Side-chain substitutions in a minibinder against molybdopterin synthase

The target was the molybdopterin synthase catalytic subunit of Cereibacter sphaeroides: MRVLVQAEPFEFGAEAQTFADGAAGAGAIVTFTGLVRDLSGALEAMEIEHYPGMTERAIAAIAEEARQRWHLIDALVIHRHGRLGPSEPIMMVATAAAHRAEAFAAAEFLMDYLKSRAPFWKKEVTAGGADWVAAKEADEAALGRW

The starting design was a minibinder of 94 residues: GKEFIKFLEDALATAKGQINVLEKQLKEAKEKGASKKKIYALEERLENARNIYLYAEDMYNKAKKKPFSEEEEFKTRHLYTEAALLVQFLINGN

The two are predicted to dock like this:
Amino acid sequence: MRVLVQAEPFEFGAEAQTFADGAAGAGAIVTFTGLVRDLSGALEAMEIEHYPGMTERAIAAIAEEARQRWHLIDALVIHRHGRLGPSEPIMMVATAAAHRAEAFAAAEFLMDYLKSRAPFWKKEVTAGGADWVAAKEADEAALGRW
Amino acid sequence: GKEFIKFLEDALATAKGQINVLEKQLKEAKEKGASKKKIYALEERLENARNIYLYAEDMYNKAKKKPFSEEEEFKTRHLYTEAALLVQFLINGN
């Protein structure tokens, strides 16, 4: 199981293939990749801060819980920090399980908890200034199913 | 401010209580002969909770010496509020 919090870009297709190649006995692989969205065309950058040490441990704790609950063969989490442009990959998750139900459920759990419980702070930068992205009620509500 | 120092005191108390619960869970699991996989998971949860306490203690000591900016207070409140919720979820999931 690998958890990476990094400034450097990653190649999510290559990472997914490497993950699949290492997942002996898996019947299913699920991957998700999040991208920087530019809804208005005005976004110049997204600046992402984290808390070194604590962010990585929070992600690792969430990933270990997913591994235990859904009997995962393997899991991968990569999340960037620093300055990202529109359409850049922010993060990915990958899960490997014997069957698709477990791989899908674990991936959804990881996404829901990473979004709400991993310490990241996101700032959207436009020509008009910069604003911190607020937590969304829908993201917190999603945790209720777990 | 004074409210921020109180917040950090409460965060330390919460983290300490969570450590105590996890230590009990780990002890009981060892006594019941739980699997290596279960013991490893509990040890990881406990290590996470202990690190949260250490970070909060360091921030508390720094905040008592020099006021944090509004931005620093905002990030710190968010950090320890979310950390406590995550640890509680893990405690409840044993």

The site on the target combined a helical face, running from M54 to R69, with nearby F109, Y113 and R117. Beside these lay Y51, P119 and F120 in loops, and W121 and W132 in strands. The binder presented its second and third helices to this surface.

All structures and changes in binding were computed, not measured. Substitutions always refer to the binder, and each variant was compared with the template, the best design up to that point.

We began with M59E+G93N. The binder's M59 rested against target Y51, while G93 grazed target E65. Predicted affinity fell steeply. The model found no convincing placement, so contacts could not explain the loss, although a charge beside the aromatic ring may have been unwelcome.

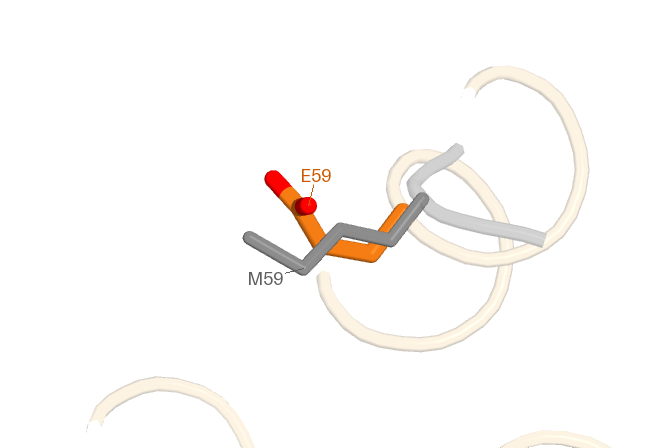
M59E is shown with no target residue near enough to draw; close-ups use gray for old side chains, orange for new ones and blue for the target. Throughout, dashed lines are the polar contacts of just the one model drawn; the description keeps to bonds found in a majority of the models.

L85E+F89M altered the third helix, where L85 lay against target R117 and F89 met target E65, F109 and Y113. This variant came out far behind in the prediction. The glutamate formed a salt bridge with R117 but approached the like charge of target E140, and the methionine kept only Y113. Repulsion, thinner packing or both may have been responsible.

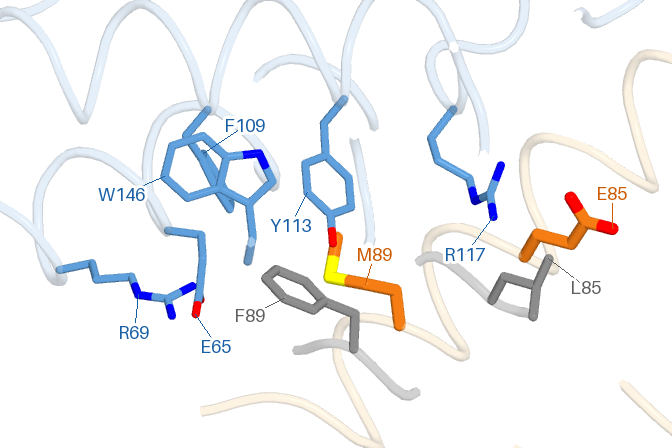
L85E+F89M is shown with target E65, F109, Y113 and R117.

In H78I+L79W, the original histidine hydrogen-bonded to target W121, and the leucine sat among target Y51, M54, P119 and W121. The pair was predicted to be severely damaging, and no reliable complex emerged. Tryptophan may have been too bulky, but losing the histidine could also have mattered.

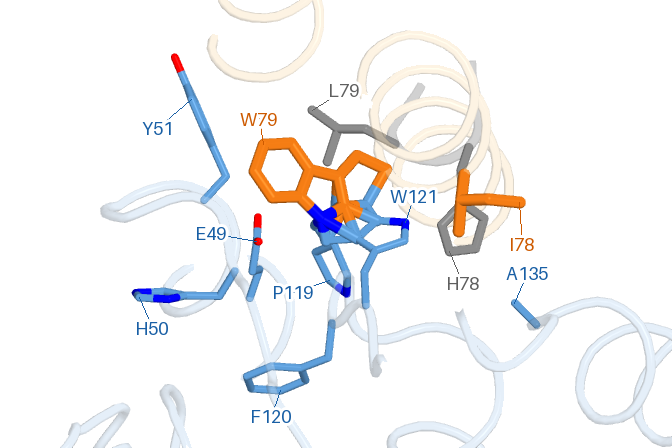
H78I+L79W is shown with target Y51, P119, F120 and W121.

L54E+F74M replaced a leucine with no lasting target contact and a phenylalanine that only brushed target W121. Predicted affinity rose sharply, and this variant became the template. The binder's M74 settled against target W121 and W132, while its E54 still had no partner; elsewhere, binder E44 and N48 engaged target R57. Flexible methionine plausibly fitted the tryptophans better than a rigid ring, though neither substitution was tested alone.

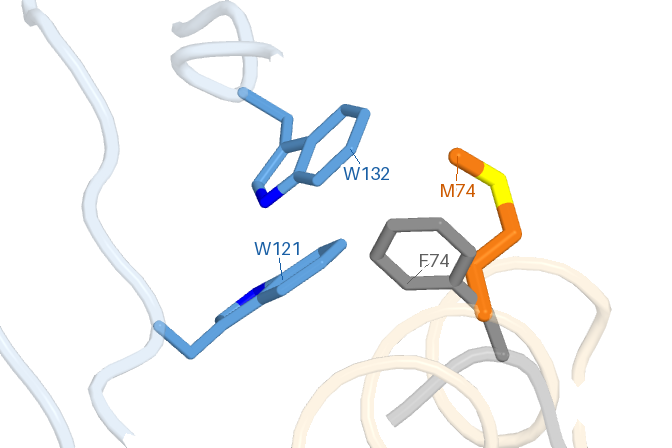
F74M is shown with target W121 and W132.

Next came K38S+Y55F+L85Q. The lysine had skimmed target Q68, the tyrosine had covered target Y51 and M54, and the leucine had leaned on target R117. The combination was predicted to be tolerated, without gain, and the template stayed. The serine made no steady contact, the phenylalanine kept both partners, and the glutamine added a hydrogen bond to R117. The tyrosine hydroxyl therefore seemed dispensable.

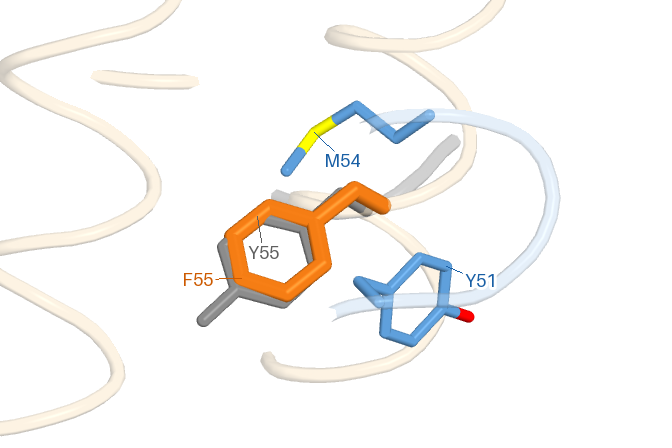
Y55F is shown with target Y51 and M54.

K37E+E44L+R45K changed the second helix. There K37 touched target Q68 and made a backbone hydrogen bond to it, while binder E44 and R45 formed salt bridges with target R57 and E65, respectively. The variant came out ahead in the prediction and was carried forward. The backbone bond survived, the new lysine kept the bridge to E65, and the leucine lay against target E64. Binder A83 also reached target P119, and binder F89 reached target I62. Broader packing may have outweighed the lost salt bridge.

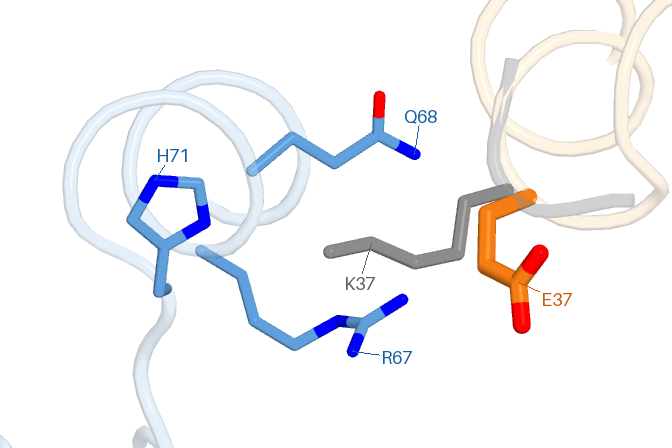
K37E is shown with target R67, Q68 and H71.

In A41T+E47D+F89R, the alanine had made glancing contact with target E64 and Q68, the glutamate had paired with target R57, and the phenylalanine had nestled among target I62, F109 and Y113. Predicted affinity fell. The threonine met E64 and the aspartate retained the salt bridge. The arginine bridged to target E65 and hydrogen-bonded to target Y113 and the W146 backbone, but left I62 and F109 and approached target R69. These polar bonds probably made a poor exchange for aromatic packing.

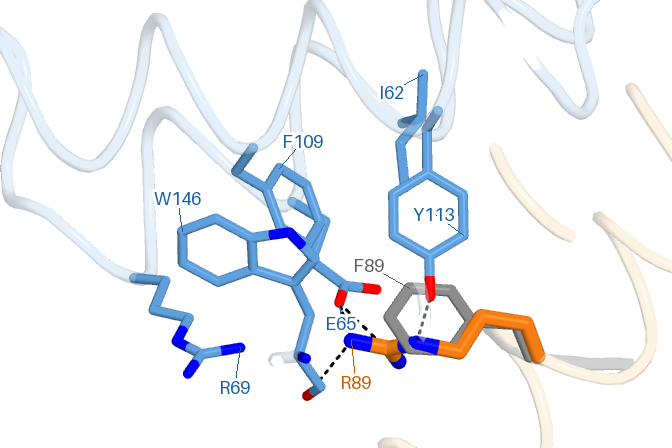
F89R is shown with target I62, E65, R69, F109, Y113 and W146.

N51M+Y55S replaced two residues lying on target M54, of which the tyrosine also touched target Y51. Predicted affinity hardly moved, and the template was retained. The methionine spread across target G53, M54 and R57, whereas the serine scarcely reached the tyrosine's former partners. A gain at one position may have cancelled a loss at the other.

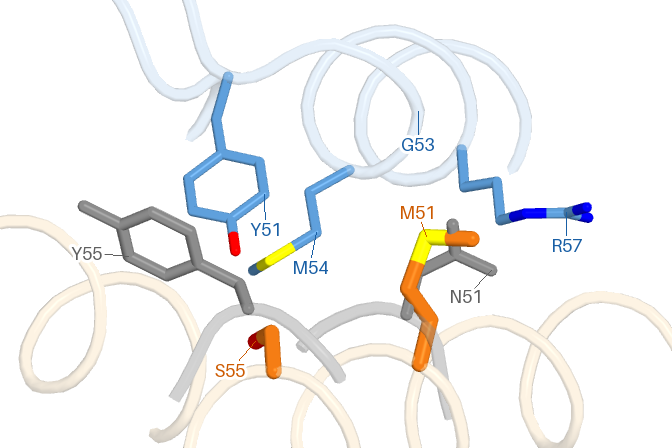
N51M+Y55S is shown with target Y51, G53, M54 and R57.

N51S+Y55F revisited the same two residues and their contacts with target M54 and Y51. It was predicted to be slightly advantageous and became the template. Both new side chains kept those partners, while binder E47 lost its salt bridge to target R57. The contacts offered no clear explanation for the small gain.

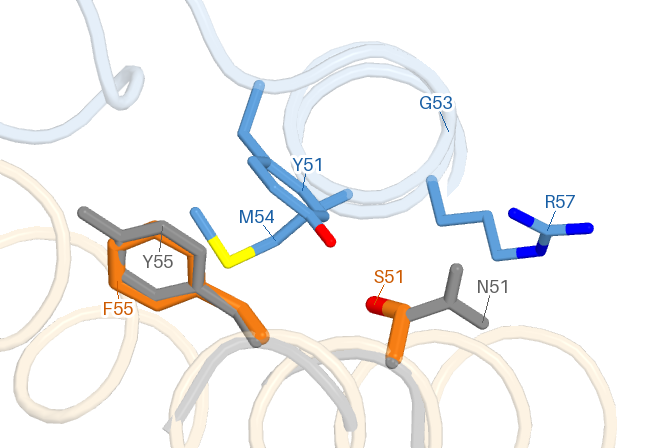
N51S+Y55F is shown with target Y51, G53, M54 and R57.

A83M+F89W enlarged an alanine touching target M54 and P119 and the ring touching target I62, F109 and Y113. The prediction put this variant behind. The methionine added target A58; the tryptophan gained target E65 and a hydrogen bond to Y113 but lost I62. Several second-helix contacts also disappeared, suggesting that the added bulk shifted how the binder sat.

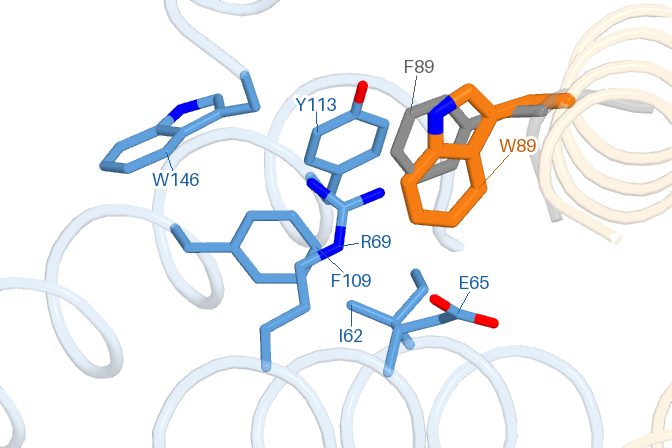
F89W is shown with target I62, E65, F109 and Y113.

With N48D+S51W+A83D, the residues replaced were an asparagine against target R57 and A58, a serine against target M54, and the alanine against target M54 and P119. Predicted affinity dropped heavily, with no trustworthy arrangement to inspect. Burying aspartate against methionine and proline was one plausible cost, although any of the three substitutions could have contributed.

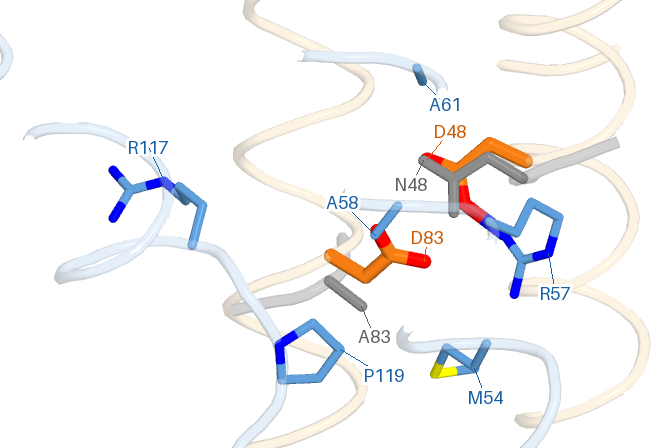
N48D+A83D is shown with target M54, R57, A58 and P119.

E82N+L86I involved two neighbours of target R117, with the leucine also reaching target A58, I62 and Y113. The variant came out level in the prediction and was not adopted. Both new residues touched R117, but the isoleucine lost the other partners. New contacts, from binder N48 to target A61 and binder F89 to target W146, may have compensated.

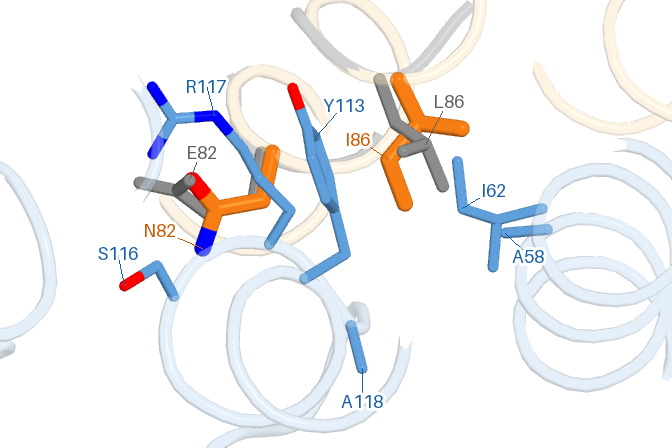
E82N+L86I is shown with target A58, I62, Y113 and R117.

In Y40H+A83I, the tyrosine had rested on target E64 and the alanine on target M54 and P119. Predicted affinity fell slightly. The histidine hardly reached E64, and the isoleucine kept the alanine's partners, while binder D58 lost its hydrogen bond to target Y51. Either weaker packing at position 40 or crowding at 83 could have accounted for this.

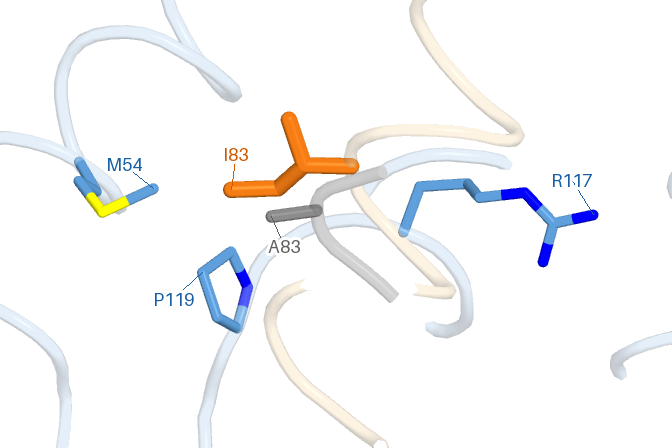
A83I is shown with target M54, R117 and P119.

Y40E+L79F changed that same tyrosine beside target E64, along with a leucine that now touched target P119 and F120. Predicted affinity was essentially unchanged, so the template stood. The phenylalanine extended to target H50, Y51, M54 and W121, but the glutamate had no steady partner and binder A83 lost its packing. Gains and losses apparently balanced.

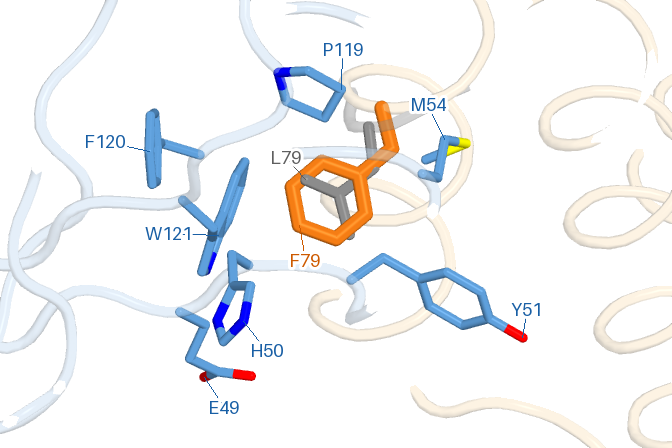
L79F is shown with target H50, Y51, M54, P119, F120 and W121.

N48L+E82N exchanged the asparagine against target R57 and A58 and the glutamate against target R117. The pair was predicted to be tolerated but no better, and was set aside. Both replacements kept the same partners, suggesting that these contacts needed neither the amide at 48 nor the charge at 82.

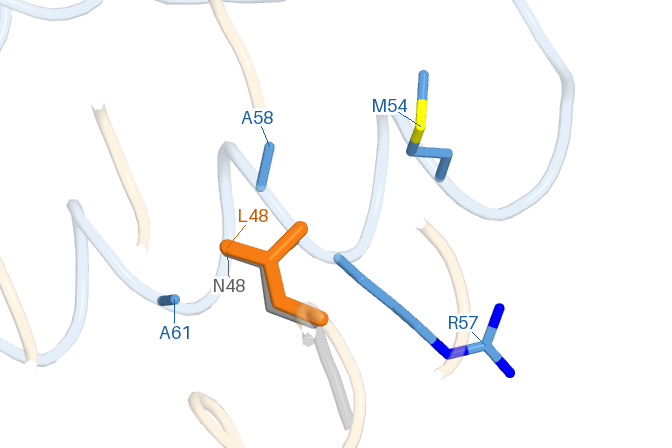
N48L is shown with target M54, R57, A58 and A61.

In K6E+S51D+L79F, the first-helix lysine had no regular target contact, the serine touched target M54, and the leucine touched target P119 and F120. This variant came out behind in the prediction. The glutamate remained unengaged, the aspartate formed a salt bridge with target R57, and the phenylalanine added target H50 and W121. However, binder N48, I52 and D58 each lost packing. Since L79F had been tolerated in another combination, suspicion fell on the charge beside M54, without proof.

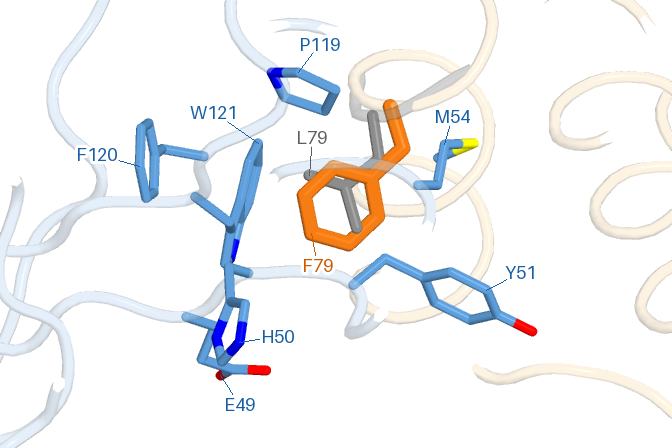
L79F is shown with target H50, P119, F120 and W121.

The best design thus carried L54E+F74M, K37E+E44L+R45K and N51S+Y55F, and came out far ahead of the start in the prediction, with a confidently modelled interface. Its sequence was: GKEFIKFLEDALATAKGQINVLEKQLKEAKEKGASKEKIYALELKLENARSIYEFAEDMYNKAKKKPFSEEEEMKTRHLYTEAALLVQFLINGN

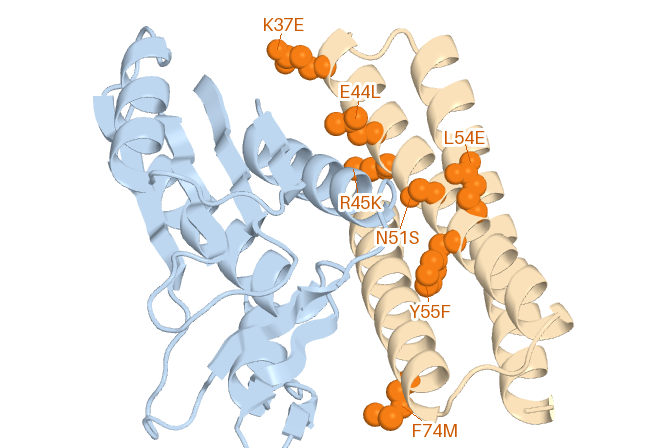
The final complex is shown with the target in pale blue, the binder in pale orange and side chains differing from the start as orange spheres.

Taken together, the predictions favored a largely nonpolar binder face with well-fitted side chains. On the third helix, that meant methionine at 74 and histidine at 78 against target W121, leucine or possibly phenylalanine at 79 beside target P119 and F120, a small alanine at 83, and phenylalanine at 89 among target I62, F109 and Y113. On the second helix, they favored leucine at 44 against target A61 and E64, with serine at 51 and phenylalanine at 55 around target M54. Binder K45, E71 and K75 supplied complementary charges for target E65, K123 and E49, while binder positions 48, 82 and 86 allowed some variation.

The predictions argued against bulk or charge at binder position 83, tryptophan at 79, aspartate or tryptophan at 51, and replacing the phenylalanine at 89, though each of these was seen only alongside other substitutions. Across this site, they generally favored preserving nonpolar packing over adding a salt bridge at its expense.